The target was a bacterial EthD family reductase: MVRITVLYPAGEGKKFDHDYYVRKHMALVRQRLGKYGLVRTEVDKGVAGGAPGAPAPYVTAGHLYFNALADFQKGMGEHGKEIMADVPNYTNIQPQIQISEIIG

The starting antibody Fv, numbered sequentially along each chain, was: VH: EVKLVESGGGLVQPGGSLSLSCAASGFTLIEYHMTWVRQPPGKALEWLALIRGFLFGETTEYSASVKGRFTISRDNSQSILYLQMNALRAEDSATYYCTRNRQLTPFMAYWGQGTTLTVSS VL: DIQMTQSPASLSVSVGETVTITCRATKNDEKYLAWYQQKQGRSPQLLVYAAKHLIDGVPSRFSGSGSGTQFSLRINSLQSEDFGNYYCQHDDDDSTTFGGGTKLEIK

Here is the predicted structure of the unmutated complex.
């Protein structure tokens, strides 16, 4: 099992619509990628950093859990254009992406 | 800083072959969609080929005008994008650009300076 | 494939004027429509993506608009560095089509 984490860094002038992301974008992701071994999705809203008064370094993190990376790649190869075209509807943040293996 | 530099253009006879190179720096090549676009002298831009980023399975697409004759590929370890061109015709004469798409999305955010191909007898 | 009809083919205008370039797609293209500028002897530069989103560093005098099949690039208070060619583009990561271009010249 792999986890694809999509991190949206905080910053001046950066906007993020959490309601749209959770209700519309992630629903689109599940609808398009569900047949490609998508196990589950999770969305985190940034609350704070690790020091007193520190702002969250990321406004949002989205997590996609897949049986295998190749399944995610196949789904994105077929449906990625529609998924990525939806990004401007909820954010102007360029995401950072990490692929993780679940080891604990 | 993102930088793309095309090379390998030149003069080729009809029916000939040529391979173009695009040296990429300032980013990890495999992560991005990369394309080739050409422009004949004094004419409009024409898209030719796409290779998708790693998360999209590195699949390829071709315009109808070059499908079966041209092949897009890349060497991610050397950070070089290629266009192999076979069965060249006079209408293939153009300046050829490599492009990088905007972060895992469409639209050609970065362009090289171009390399010129002339196909004539 | 989608077809892009760009107009006008050329414009002759003075510095300080406002210009509008239009692009018509054969189907709804709001998510996939871009605008590029190409100055003489140079490679194209992306100005606008997804019909209305301005690329960082592009001057605010440029704006993209439109929906459905009709799109426009507007340049307010034209500057001397704005002369050149402009292209609309459909790009959906499966296929790409450029408009025929608009040459913007000094009057």
């Amino acid at each position: 099992m792999v986890r694809i984490t999509v991190l949206y860094p905080a910053g001046e002038g950066k906007k993020f619509d959490h309601d749209y992301y959770v209700r519309k974008h992630m629903a689109l992701v599940r609808q398009r990628l569900g047949k490609y071994g998508l196990v589950r999705t999770e969305v985190d809203k940034g609350v704070a950093g690790g020091a007193p008064g520190a702002p969250a370094p990321y406004v949002t993190a989205g997590h996609l859990y897949f049986n295998a990376l190749a399944d995610f790649q196949k789904g994105m190869g077929e449906h990625g254009k529609e998924i990525m075209a939806d990004v401007p509807n909820y954010t102007n943040i360029q995401p950072q992406i990490q692929i993780s293996e679940i080891i604990g | 800083e993102v930088k793309l530099v095309e090379s390998g253009g030149g003069l080729v006879q009809p029916g000939g072959s040529l391979s173009l190179s695009c040296a990429a720096s300032g980013f990890t090549l495999i992560e991005y969609h990369m394309t080739w676009v050409r422009q004949p002298p004094g004419k409009a831009l024409e898209w030719l080929a796409l290779i998708r980023g790693f998360l999209f399975g590195e699949t390829t697409e071709y315009s109808a005008s070059v499908k079966g004759r041209f092949t897009i590929s890349r060497d991610n370890s050397q950070s070089i994008l290629y266009l192999q061109m076979n069965a060249l015709r006079a209408e293939d004469s153009a300046t050829y650009y490599c492009t990088r798409n905007r972060q895992l999305t469409p639209f050609m955010a970065y362009w090289g300076q171009g390399t010129t191909l002339t196909v004539s007898s | 494939d989608i077809q892009m009809t760009q107009s006008p083919a050329s414009l002759s205008v003075s510095v300080g004027e406002t210009v509008t370039i239009t692009c018509r797609a054969t189907k709804n293209d709001e998510k996939y429509l871009a605008w590029y500028q190409q100055k003489q002897g140079r490679s194209p530069q992306l100005l606008v993506y997804a019909a209305k989103h301005l690329i960082d560093g592009v001057p605010s005098r440029f704006s993209g608009s439109g929906s459905g099949t009709q799109f426009s690039l507007r340049i307010n208070s034209l500057q001397s560095e704005d002369f050149g060619n402009y292209y609309c583009q459909h790009d959906d990561d499966d296929s790409t089509t450029f408009g025929g271009g608009t040459k913007l010249e000094i009057k």

All structures and effects described here were computed by a prediction model, not measured, and real binding may differ.

The first mutant, heavy-chain F54->N + F56->S, was predicted to bind far worse than the starting design. In CDR-H2, F54 had rested against target L69 and made a backbone hydrogen bond to target Q73, while F56 had covered target M76, G80 and M84. The mutant could not be placed reliably, perhaps because small polar side chains were poor substitutes for rings on this largely nonpolar surface. The starting design remained the baseline.

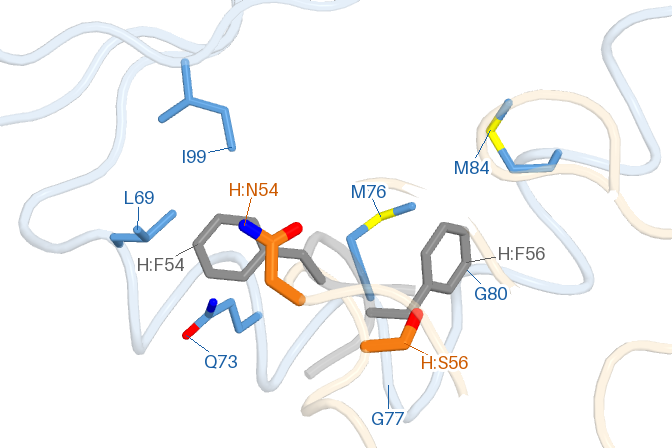
Heavy-chain F54->N + F56->S near target L69, Q73, M76 and M84, with old side chains gray, new ones orange and target residues blue. Each close-up shows one of several predicted models, with close polar atoms joined by dashes; the text goes by what most predictions agree on, which may be fewer bonds.

Heavy-chain L55->S + R102->L was predicted to be helpful and became the baseline. The serine kept contact with target F72 but gave up I97 and I99, while position 102 in CDR-H3 still only grazed target Q94. Elsewhere, heavy-chain Q103 and L104 gained packing against target P95 and M84, respectively. Light-chain Y32 met target K81, which lost its salt bridges to light-chain D92 and D94. The benefit may have come from this wider resettling, and neither swap could be credited alone.

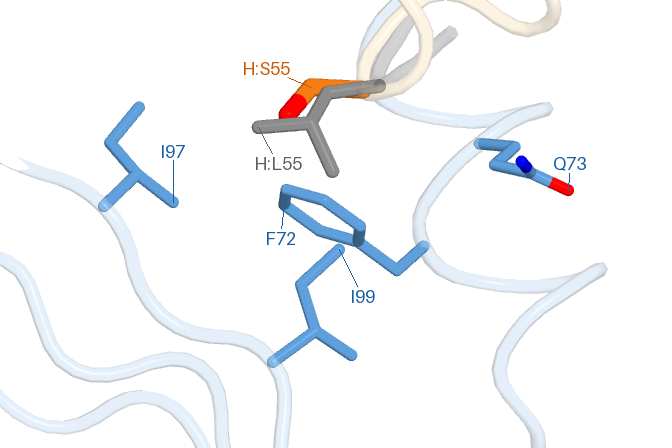
Heavy-chain L55->S beside target F72, I97 and I99.

For heavy-chain S55->Q + G57->Y, the prediction was much worse binding. S55 had sat against target F72, and G57 had just brushed target Q73. No dependable binding orientation emerged, and enlarging both residues may have crowded CDR-H2.

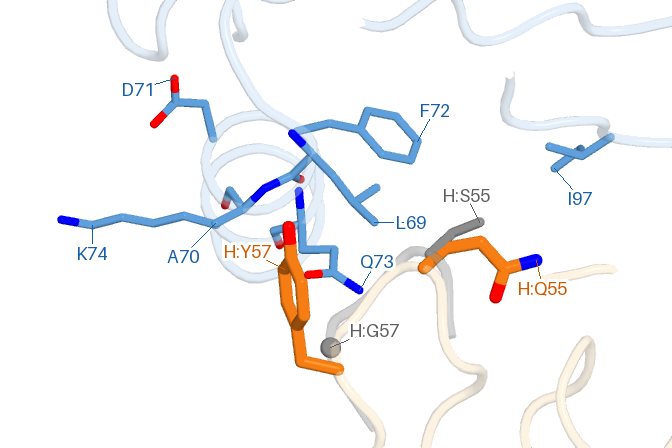
Heavy-chain S55->Q + G57->Y, overlaid on the earlier design's pose, near target L69, F72, Q73 and K74.

The mutant carrying heavy-chain G57->Q + light-chain D93->E was predicted to bind worse. The glutamine packed against target Q73 and heavy-chain L102 reached target Q94, while light-chain position 93 stayed at the fringe of target K81. These added contacts did not explain the decline.

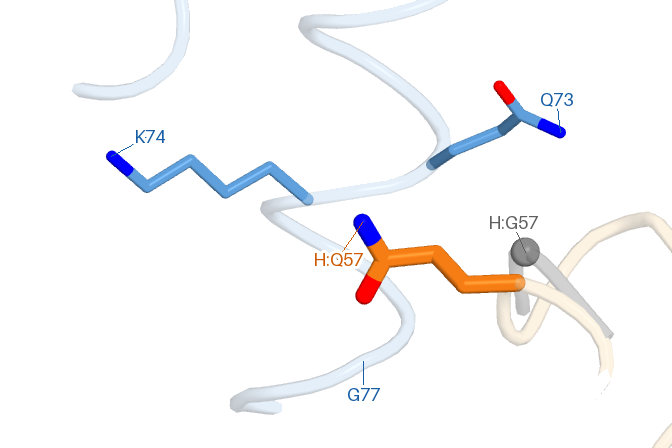
Heavy-chain G57->Q beside target Q73, K74 and G77.

Combining heavy-chain G57->I + L104->W + light-chain D93->Y was predicted to be very harmful. Of the original residues, only L104 had packed appreciably, against target M84; the others had skimmed target Q73 and K81. Every swap added bulk, which suggested crowding, but the complex was too uncertain to locate the problem.

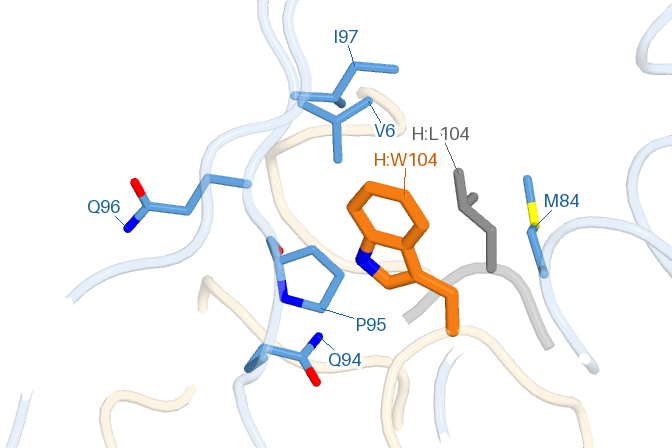
Heavy-chain L104->W near target M84, Q94, P95 and I97.

Heavy-chain G57->V + L104->Y was also predicted to bind far worse, again without a reliable placement. Valine restricts the backbone much more than glycine does, and tyrosine may have been too large for the leucine's place beside target M84. Either could have been responsible.

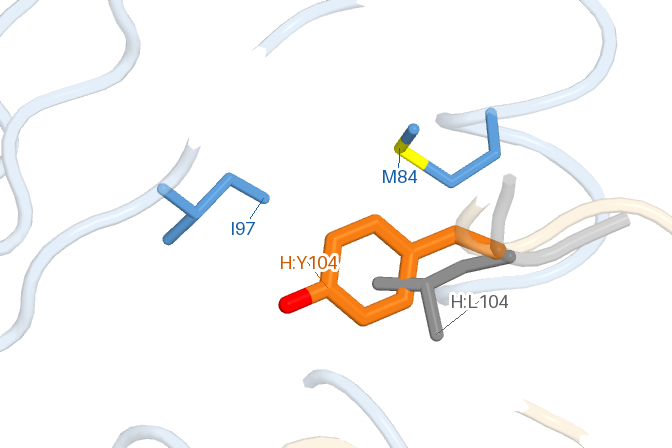
Heavy-chain L104->Y with target M84 and I97.

In CDR-L1, light-chain K31->R + Y32->H was predicted to be strongly harmful. Position 31 kept its packing against target A85 but lost the salt bridge to target E82. Histidine at 32 still met target K81 but, unlike the larger tyrosine, missed A85. New contacts, light-chain A50 against target P88 and a backbone hydrogen bond from light-chain D93 to target K81, apparently did not compensate.

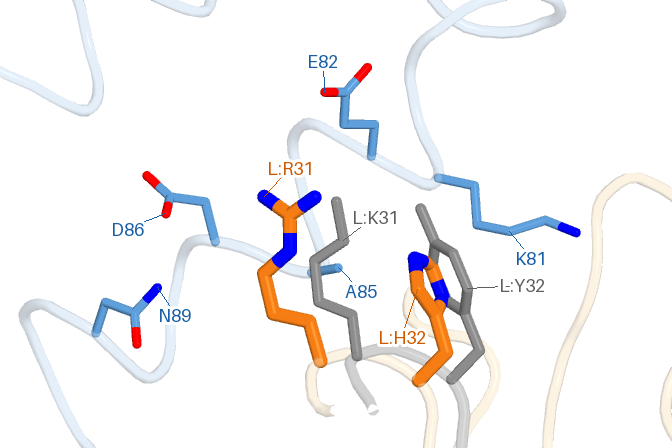
Light-chain K31->R + Y32->H near target K81, E82 and A85.

Better binding was predicted for heavy-chain Q103->F + light-chain K31->R + Y49->L, and all three swaps entered the baseline. F103 retained the glutamine's contacts with target Q94 and P95 and extended to I97, a plausible nonpolar partner for its ring. Framework position 49 still lay against target P88. R31 lost packing on target A85 but this time kept the E82 salt bridge, so arginine itself was compatible with that pairing. The individual contributions were not separated.

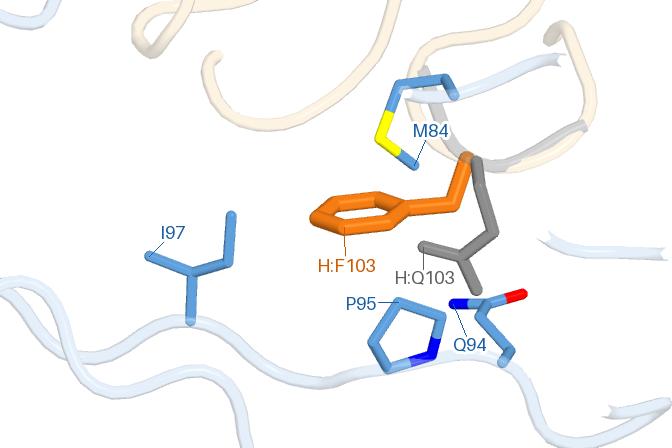
Heavy-chain Q103->F beside target Q94, P95 and I97.

Light-chain L49->Y + H53->Y was predicted to be helpful, and this mutant became the baseline. In CDR-L2, Y53 preserved the histidine's packing against target P88 and added a hydrogen bond to target N89. The restored Y49 only brushed P88, and light-chain D93 lost a salt bridge to target K81. Tyrosine's ring and hydroxyl plausibly suited the neighboring proline and asparagine, although the reversion may also have contributed.

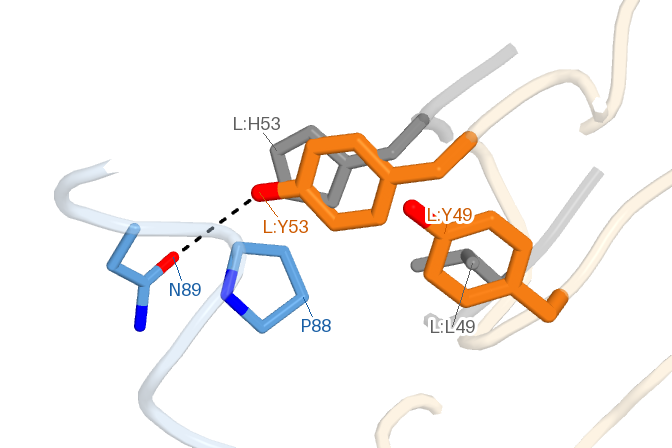
Light-chain L49->Y + H53->Y with target P88 and N89.

The swaps heavy-chain S55->D + light-chain Y53->F were predicted to be harmful. Their respective contacts with target F72 and P88 survived, but phenylalanine, lacking a hydroxyl, lost the hydrogen bond to target N89. Aspartate also put a charge beside the nonpolar F72, where shedding water would probably be costly.

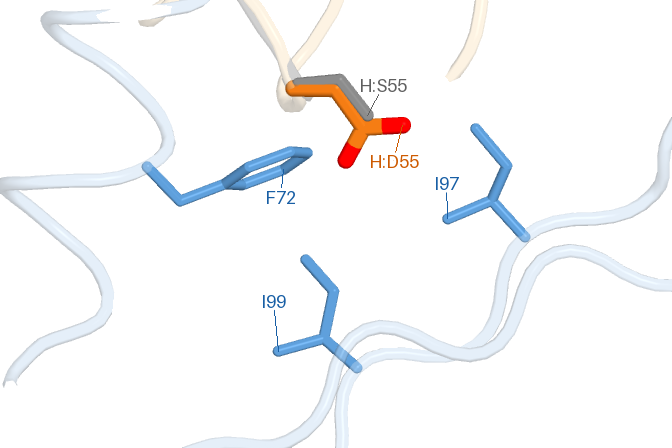
Heavy-chain S55->D near target F72, I97 and I99.

With heavy-chain L104->F + light-chain D92->E, the antibody was predicted to bind worse. F104 kept target M84 and added I97, and light-chain D56 gained a salt bridge to target K14. However, E92 scarcely reached target K81, with which D92 had made a backbone hydrogen bond. That loss, or the cost of accommodating a ring at 104, may have outweighed the gains.

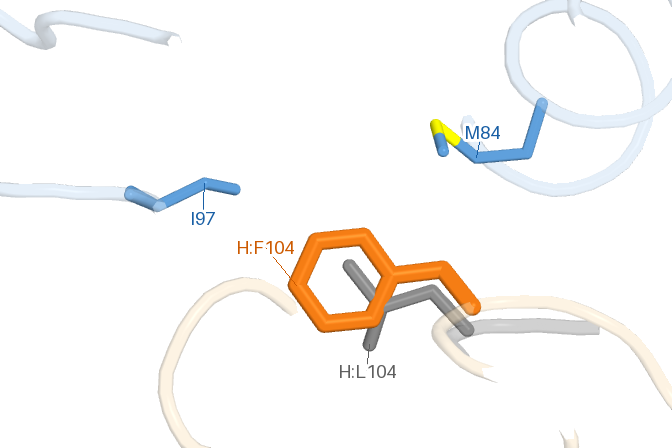
Heavy-chain L104->F beside target M84 and I97.

Far worse binding was predicted for heavy-chain F54->V + S55->N. In the baseline, F54 had packed against target L69 and I99 and made its backbone hydrogen bond to Q73; valine retained only a glancing contact with Q73. N55 still met target F72, and light-chain D56 paired with target K14. Losing the ring was the likelier cause, though it was not tested alone.

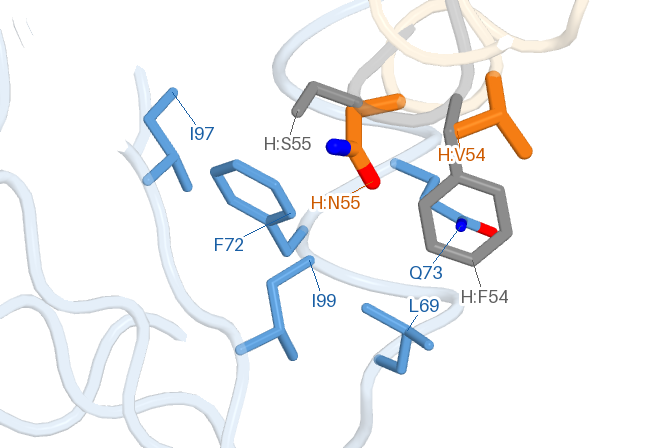
Heavy-chain F54->V + S55->N near target L69, F72, Q73 and I99.

Heavy-chain G57->Y + light-chain Y32->E was predicted to be very harmful. The swaps added bulk near target Q73 and removed the ring that had lain across target K81 and A85. Glutamate might in principle pair with that lysine, but no trustworthy arrangement of the complex was found.

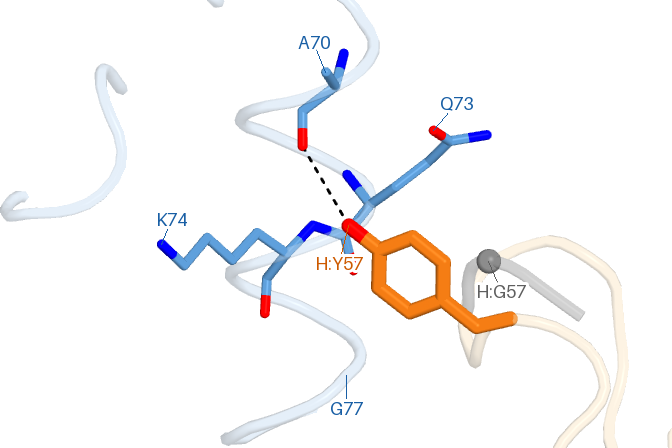
Heavy-chain G57->Y with target A70, Q73, K74 and G77.

The heavy-chain F56->H + light-chain R31->K mutant was predicted to bind worse. Histidine kept target M76 and G80 and also touched G77, but its more polar ring may have suited this methionine and glycine surface less well. Lysine stayed against target A85 yet lost the salt bridge to E82, offering another explanation.

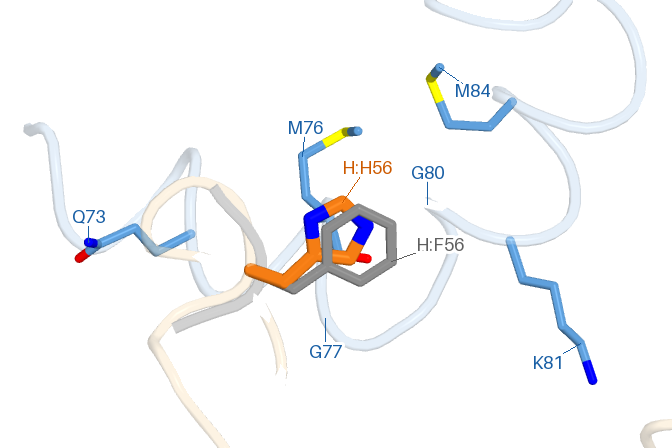
Heavy-chain F56->H beside target M76, G77 and G80.

Pairing heavy-chain L104->V + light-chain R31->Y was predicted to be strongly harmful. Packing against target M84 and A85 persisted, and light-chain D56 again reached target K14. Neutral tyrosine, however, could not replace the salt bridge to target E82. That loss probably mattered, and the shorter valine may also have filled its space less well.

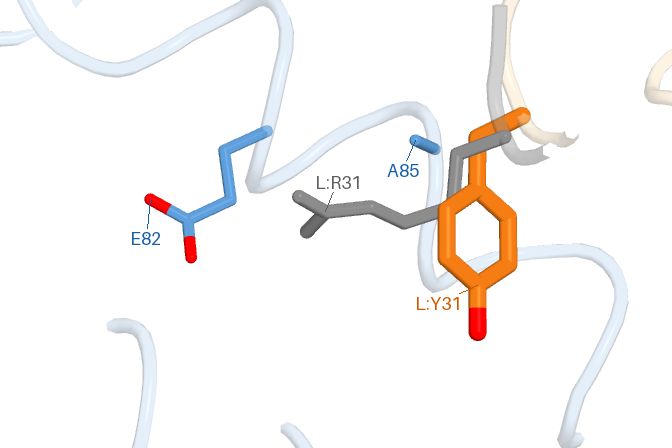
Light-chain R31->Y near target E82 and A85.

Heavy-chain G57->L + P106->M + light-chain Y32->N was predicted to bind much worse. L57 packed against target Q73, but neither M106 nor N32 held a consistent contact, whereas P106 had met target K81 and light-chain Y32 had met K81 and A85. Light-chain R31 lost its salt bridge to target E82, and target Q94 lost its hydrogen bond from heavy-chain Y32 and packing from heavy-chain F103. New polar links joined heavy-chain F103 and light-chain Y53 and D56 to target Q94, P88 and K14, respectively. Such scattered changes suggested that the interface had shifted.

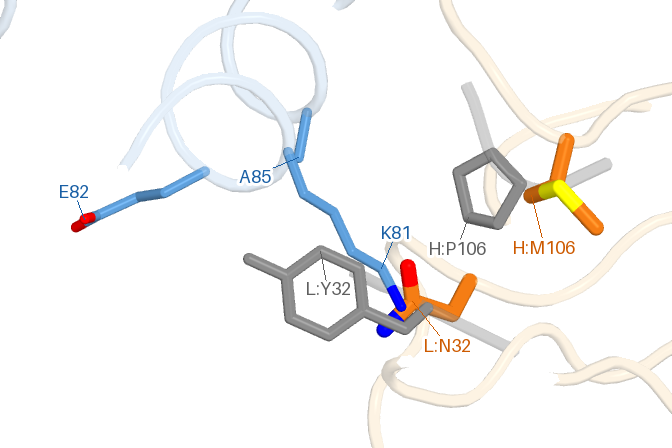
Heavy-chain P106->M + light-chain Y32->N with target K81, E82 and A85.

For heavy-chain F54->P + F56->L, binding was predicted to be far worse. The swaps removed the rings facing target L69, I99, M76 and G80, and the antibody's position became uncertain. Nonpolar character alone seemed insufficient, although proline could also have distorted the loop.

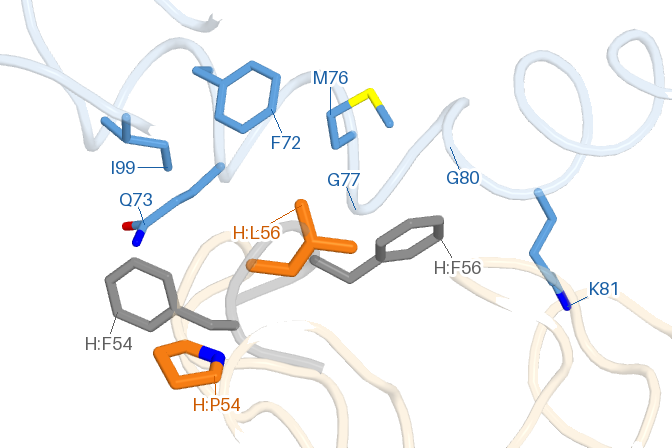
Heavy-chain F54->P + F56->L near target Q73, M76, G80 and I99.

The best design was therefore the baseline carrying heavy-chain L55->S + R102->L + Q103->F and light-chain K31->R + H53->Y. It was predicted to bind far better than the starting antibody, through a confidently modelled interface.

Its sequence was: VH: EVKLVESGGGLVQPGGSLSLSCAASGFTLIEYHMTWVRQPPGKALEWLALIRGFSFGETTEYSASVKGRFTISRDNSQSILYLQMNALRAEDSATYYCTRNLFLTPFMAYWGQGTTLTVSS VL: DIQMTQSPASLSVSVGETVTITCRATKNDERYLAWYQQKQGRSPQLLVYAAKYLIDGVPSRFSGSGSGTQFSLRINSLQSEDFGNYYCQHDDDDSTTFGGGTKLEIK

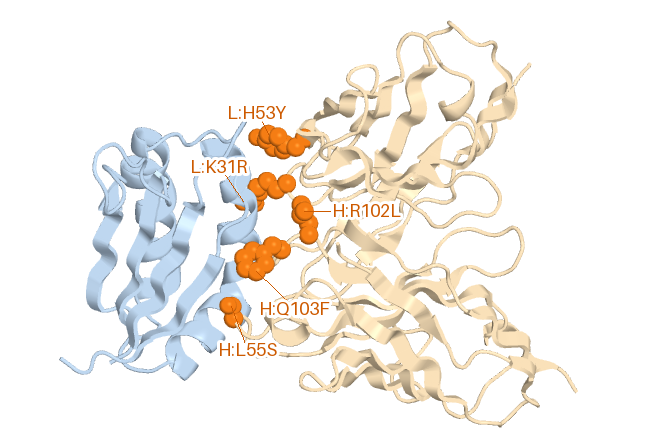
The whole final complex, with the target pale blue, the antibody pale orange and side chains that differ from the start as orange spheres.

Against this target, the predictions favored aromatic rings on nonpolar patches: heavy-chain F54 on target L69 and I99, heavy-chain F56 on target M76 and G80, and heavy-chain F103 on target P95 and I97. Beside these rings, they favored a small heavy-chain S55 against target F72 and a medium-sized heavy-chain L104 against target M84.

Polar target residues were best served by matching partners. Target E82 paired with positively charged light-chain R31, N89 with light-chain Y53, which also covered P88, and Q94 with heavy-chain Y32. Target K81 was held by packing from heavy-chain P106 and light-chain Y32, a salt bridge from light-chain D91 and a backbone hydrogen bond from light-chain D92.

The predictions disfavored mutants that replaced the CDR-H2 phenylalanines or light-chain Y32, enlarged heavy-chain S55 or G57, resized heavy-chain L104, or gave up the links to target E82 and N89. Because swaps always came in combination, these preferences remained inferences, but added contacts alone were an unreliable guide to better predicted binding.